# Reading a minibinder's interface with a Natroniella biotin/lipoyl-containing protein

The target is a biotin/lipoyl-containing protein from Natroniella, possibly just one domain of it. The site spans its N-terminal strands, with their mix of hydrophobic and charged side chains, and several loops, including a methionine-bearing turn.

Target sequence: MRKFKVKVNNKEYLVEVEEVDRKEAETFGGEEVRGDDPKKSSGRAEIISPLAGVVNQILLTEGQAVESNQLIIILEAMKMEHEIRVDSAGTIRAINVAEGETVEAGDTLMVVE

The starting binder has 63 residues, with two helices and two strands: SPSDEEMMAMVAGYEAFLYEQNGGKLPKINRVRVRKEDKKEIIEMFKKKLKEHPEIKVEVEKV

Structure prediction before any mutation:
Amino acid sequence: MRKFKVKVNNKEYLVEVEEVDRKEAETFGGEEVRGDDPKKSSGRAEIISPLAGVVNQILLTEGQAVESNQLIIILEAMKMEHEIRVDSAGTIRAINVAEGETVEAGDTLMVVE
Amino acid sequence: SPSDEEMMAMVAGYEAFLYEQNGGKLPKINRVRVRKEDKKEIIEMFKKKLKEHPEIKVEVEKV
Repeated sequence: MRKFKVKVNNKEYLVEVEEVDRKEAETFGGEEVRGDDPKKSSGRAEIISPLAGVVNQILLTEGQAVESNQLIIILEAMKMEHEIRVDSAGTIRAINVAEGETVEAGDTLMVVE
Repeated sequence: SPSDEEMMAMVAGYEAFLYEQNGGKLPKINRVRVRKEDKKEIIEMFKKKLKEHPEIKVEVEKV
């Protein structure tokens, strides 16, 4: 997998493109992190779709604890899979979309508390 | 002219640009997956998008 620097209107992005023979679901096999002092979200956060596309996979369920930067949704835009990750740890309060559903930029995908 | 590999990177960068413009928070490296049989269609869709938005300039280089 090769890295590229792409400049769009004077903004630079580092990208990697993985070519596969078929679409593969990423299996989330990590253990839930539980310490002596579990992290608690003090607020409600909405995970917003940044792109118009189709929800290919929802990798979590309501009530599930998640870690920072954990993969939660595979979104297909322009026939490419995009990884949607949560910014901070919390618990999945609501999932507002279904697999196969078409979404627009700005649509709420899920709520994490 | 960009190679197919470079064109796919440009598509990914364009999507990252849209992601950020819509308030998304990008990881340090944007990773996307594409089926090999879809590359041609993706490149054609990208070219159409650029024609619709002539104000957007996309350049690519290997790192």

All structures and outcomes here are computed predictions, untested by experiment. Each mutant is compared with the incumbent, meaning the best design so far.

## The second helix and the loop after it

M45L replaces a second-helix methionine that rests against target Met78. The prediction for M45L against the target: essentially no effect. Leu45 only grazes Met78, so this contact seems dispensable in the starting design.

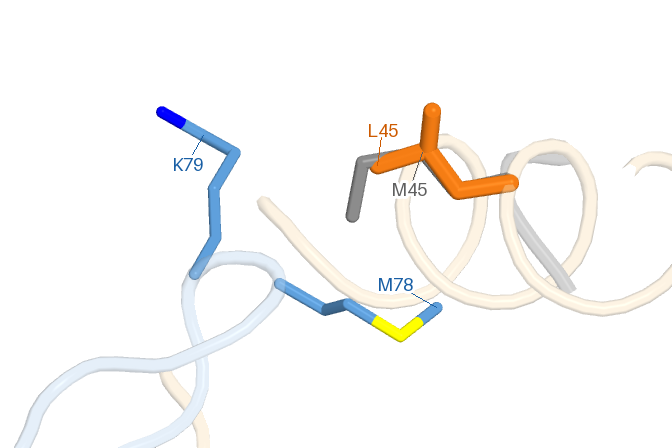
M45L beside target Met78 and Lys79, with the old side chain gray, the new one orange and target residues blue. Each close-up shows one of several predicted models, with close polar atoms joined by dashes; some don't hold up in repeat predictions, and the text doesn't count them.

E41I changes a glutamate on the same helix that lies against target Lys79. In the model, it leaves the binder about as sticky as before. Ile41 also touches Lys79, perhaps because a lysine's hydrocarbon stem can accept a nonpolar neighbor.

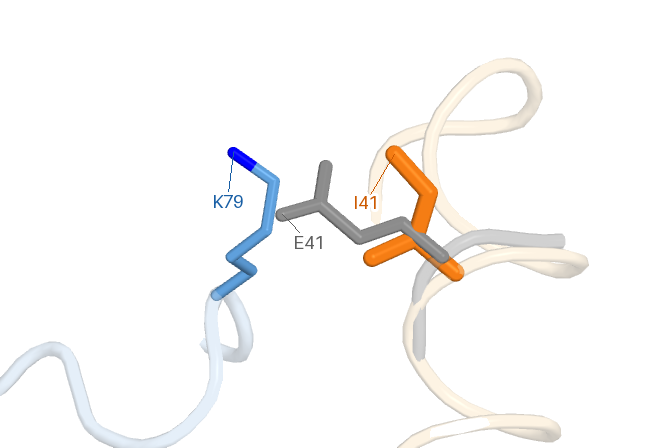
E41I beside target Lys79.

E55K reverses a charge in the following loop, where Glu55 brushes target Asn9. Its predicted effect on binding is neutral. Lys55 is equally peripheral, which probably explains the indifference.

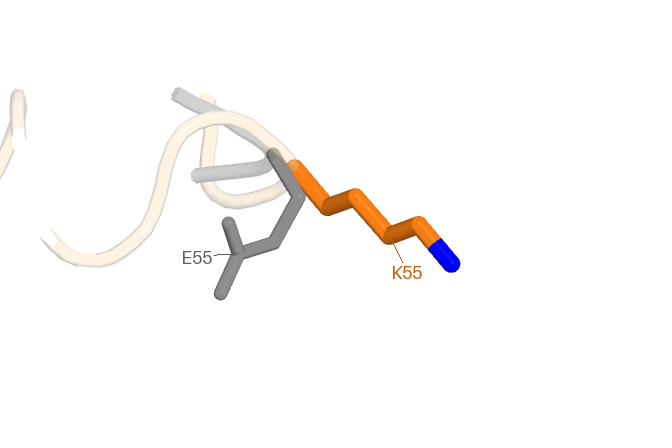
E55K, with no target residue close enough to draw.

E37M replaces a second-helix glutamate in marginal contact with target Asp21. The computed verdict: no real change. Met37 finds no lasting partner, and simply removing the negative charge appears to gain nothing. The starting design remains the incumbent.

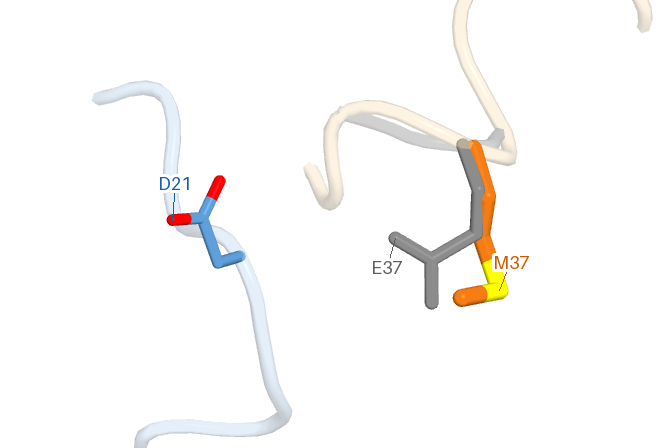
E37M near target Asp21.

## The first helix and first strand

A9G removes a first-helix methyl group that touches target Phe4. It is predicted to make the binder stickier, and becomes the incumbent. Gly9 has no consistent contact, while binder Glu41 gains a salt bridge to Lys79 and binder Glu20 loses one to Lys11. Glycine usually destabilizes helices, so the reason is unclear, though less bulk might let this one settle differently.

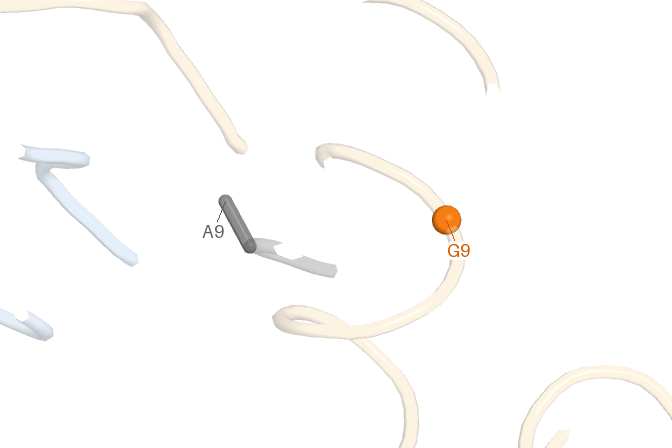
A9G, with the old binder overlaid on the new pose and no target residue near enough to draw.

R31Q neutralizes a first-strand arginine that forms salt bridges with target Glu16 and Glu83, touches Met1 and sits near the like-charged Arg85. The modelled effect on binding is detrimental. Gln31 hydrogen-bonds to Glu16, but the salt bridges go, as does the backbone hydrogen bond to Glu83. The acidic surroundings probably call for a positive charge.

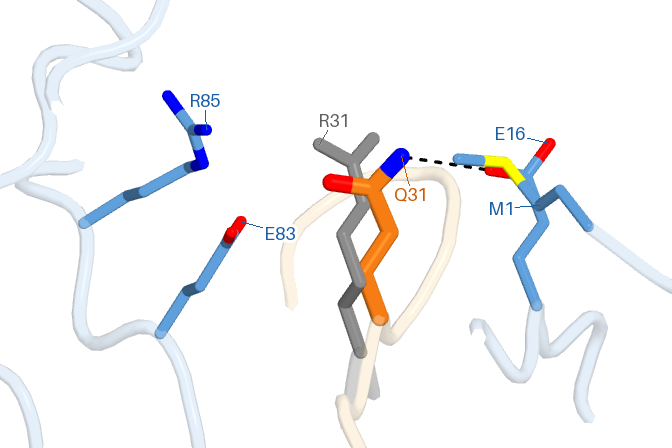
R31Q among target Met1, Glu16, Glu83 and Arg85.

R31K swaps that same bridging arginine for lysine. The prediction this time: about even, so Arg31 stays. Lys31 forms salt bridges with Glu18 and Glu83 and keeps the backbone bond, suggesting that a long, positive side chain matters more than arginine specifically.

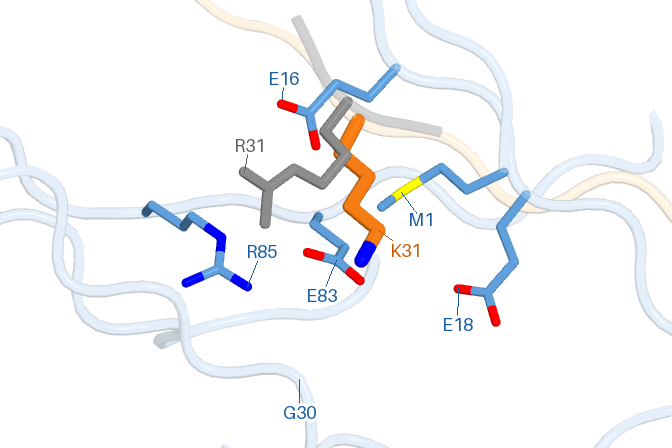
R31K with target Glu16, Glu18, Glu83 and Arg85.

## The second helix and the loop near target Pro50

E37K reverses the charge of Glu37, which in this incumbent just skims target Arg22. The model makes the binder stickier, and A9G/E37K takes over. Lys37 has no persistent partner, although binder Met8 picks up Arg2 and Val17. Since methionine here changed little, the benefit may be longer-range attraction to the acidic stretch around target Glu19 and Asp21.

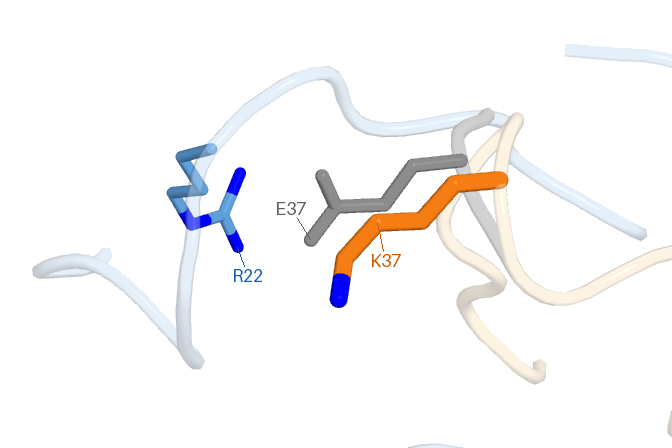
E37K near target Arg22.

M45L comes up again, with Met45 now touching both target Met78 and Lys79. Its predicted effect on binding is strongly detrimental. Leu45 holds neither partner, and the first helix loses contacts with target Arg2. Methionine's reach may matter more in this background, since the identical replacement was tolerated earlier.

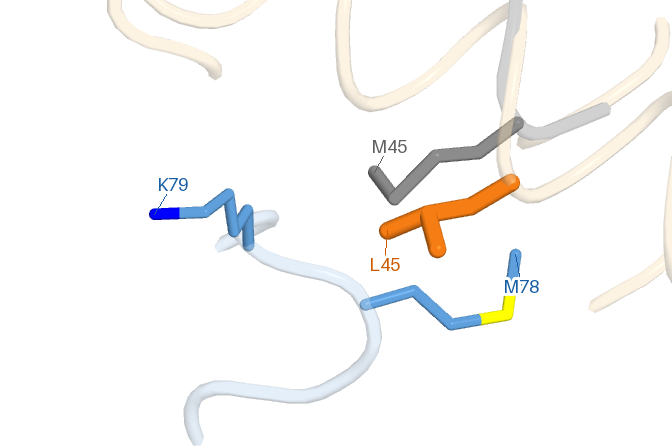
M45L in the A9G/E37K background, with target Met78 and Lys79.

G24V adds a branched side chain to the loop after the first helix, where Gly24 lightly touches target Pro50. The computed result: highly unfavorable. Val24 does nestle against Pro50, but the same Arg2 contacts disappear. The loop may need a backbone shape that glycine adopts easily and valine resists.

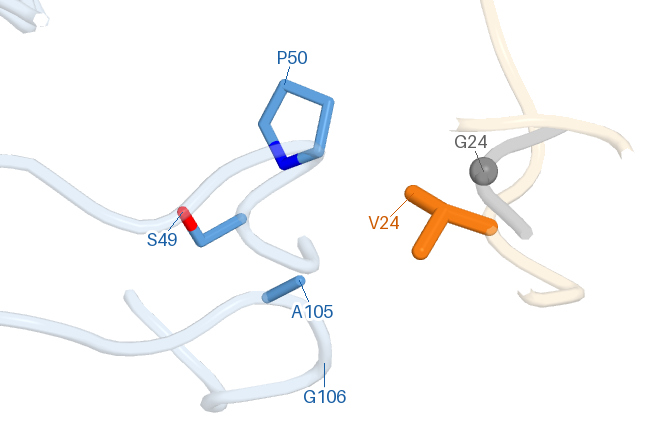
G24V with target Ser49, Pro50, Ala105 and Gly106.

## The first strand and the loop leading into it

R35A trims a strand arginine that lies along target Lys23 and hydrogen-bonds to its backbone. It leaves the binder far less sticky in the model. Ala35 scarcely reaches Val20 or Lys23, so a useful anchor has probably gone. The Arg2 contacts vanish here too, which makes that loss a poor explanation for any single replacement.

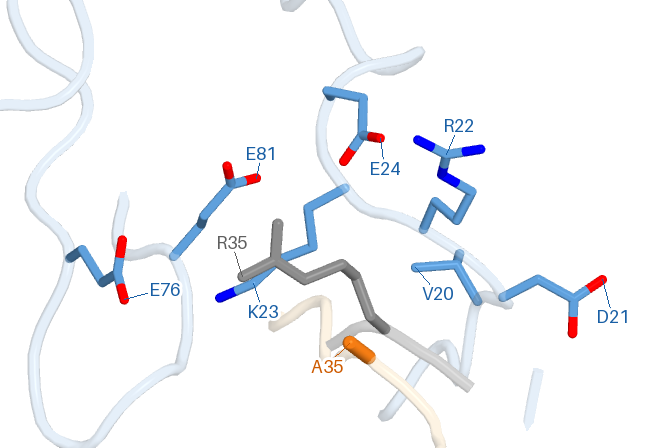
R35A near target Val20, Lys23, Glu24 and Glu81.

V32I enlarges a valine that sits against target Val17, Met80 and His82 while its backbone pairs with Glu16 and Glu18. The expected effect on binding is detrimental. Ile32 keeps all those partners, so its contacts don't explain the drop, though the extra carbon may crowd a snug space.

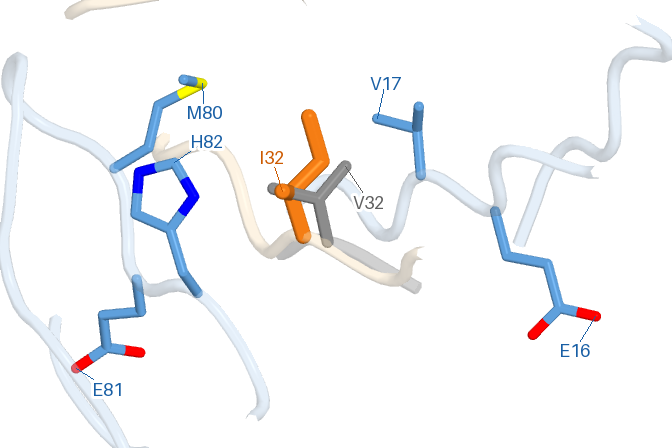
V32I with target Glu16, Val17, Met80 and His82.

L26F puts an aromatic ring in the preceding loop, where Leu26 touches target Tyr13. The prediction: favorable, making A9G/L26F/E37K the incumbent. Phe26 keeps Tyr13 and also reaches Leu14 and Val15. Broader coverage of this hydrophobic strand plausibly outweighs the loss of the salt bridge between binder Arg31 and Glu83.

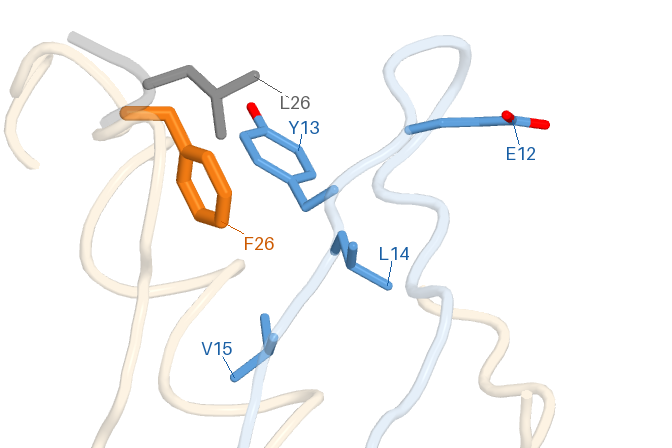
L26F against target Tyr13, Leu14 and Val15.

## Side chains facing the target's charged residues

K39V replaces a second-helix lysine that forms a salt bridge with target Glu19. The binder is predicted to become less sticky. Val39 hardly meets Glu19, and the binder sits differently on the target, consistent with the ion pair helping to position it.

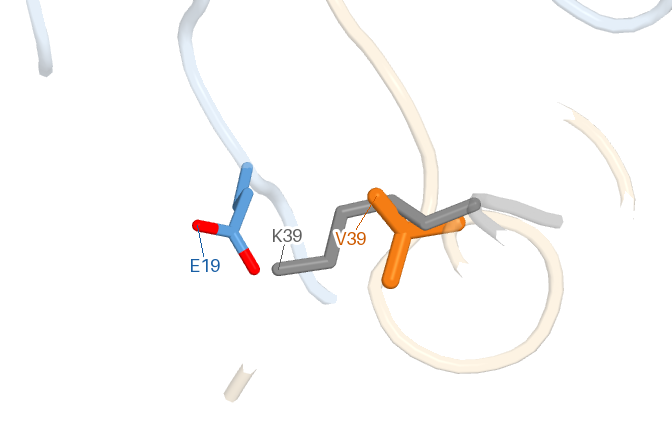
K39V beside target Glu19.

R31N shortens and neutralizes Arg31, which still bridges to target Glu16 and touches Met1 and Glu83. The computed effect on binding is severely detrimental. Asn31 hydrogen-bonds to Glu16 and keeps the backbone bond to Glu83, but the salt bridge is gone and the binder moves. Taken with glutamine and lysine, this suggests that hydrogen bonding cannot substitute for the charge.

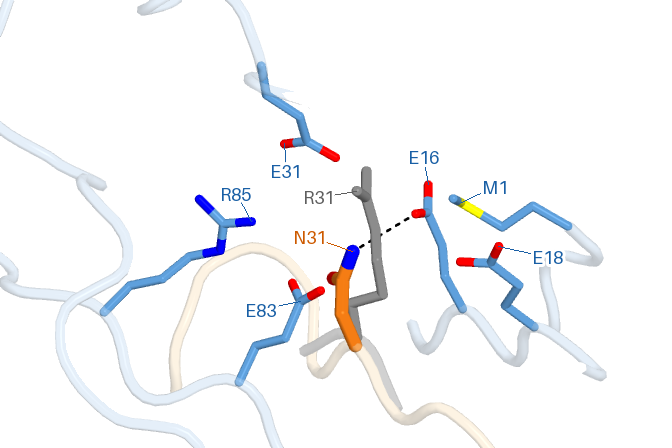
R31N with target Met1, Glu16, Glu18 and Glu83.

E41L makes Glu41, still resting against target Lys79, hydrophobic. The modelled outcome: strongly unfavorable. Leu41 keeps that contact, yet the binder repositions and its Met8 leaves Val17 and Glu19. Isoleucine was tolerated in the starting design, so lost charge alone is an incomplete explanation. Shape or background could be responsible.

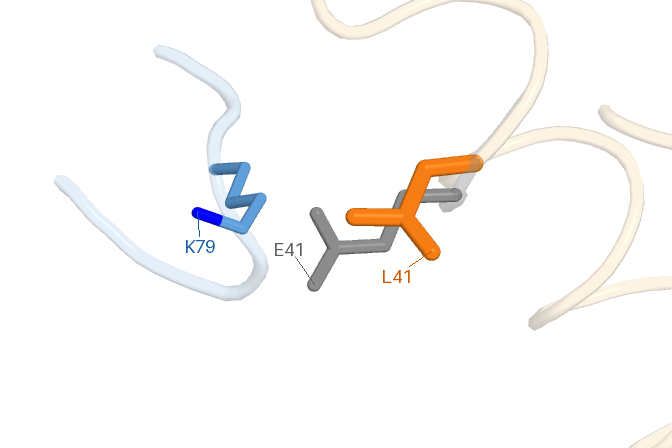
E41L beside target Lys79.

## What this target wants

The best design overall is A9G/L26F/E37K, predicted to bind far better than the start, with a confidently modelled interface: SPSDEEMMGMVAGYEAFLYEQNGGKFPKINRVRVRKKDKKEIIEMFKKKLKEHPEIKVEVEKV

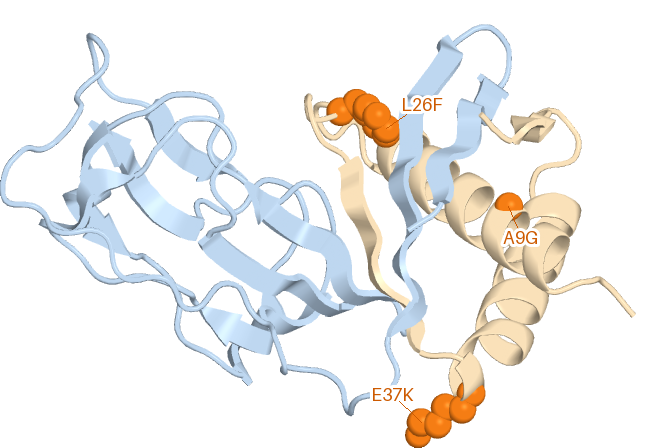
The final complex, with the target pale blue, the binder pale orange and the side chains that differ from the start as orange spheres.

The predictions favor a binder built on backbone pairing: residues 30–34 run along target Glu16–Val20 and also bond to Glu81 and Glu83, while residues 57–63 follow Lys3–Asn9. First-helix residues such as Met8, Ala12 and Ala16 cover target Phe4, Val6, Val15 and Val17, though these binder positions were never varied.

Among side chains, the models prefer an aromatic ring at binder position 26 over target Tyr13–Val15, valine at 32 against Val17 and Met80, and methionine at 45 beside Met78. They favor a long, positive residue at 31 for the target's glutamates, lysine at 39 for Glu19, arginine at 35 and lysine at the peripheral position 37. Glycine does best at 9 and 24, and glutamate is the safer choice at 41.

The predictions argue against short or neutral substitutes for the basic residues at 31, 35 and 39, extra bulk at 24 or 32, and leucine at 41 or 45 in the improved binder. As M45L shows, a replacement that looks harmless in one background needs checking again in the next.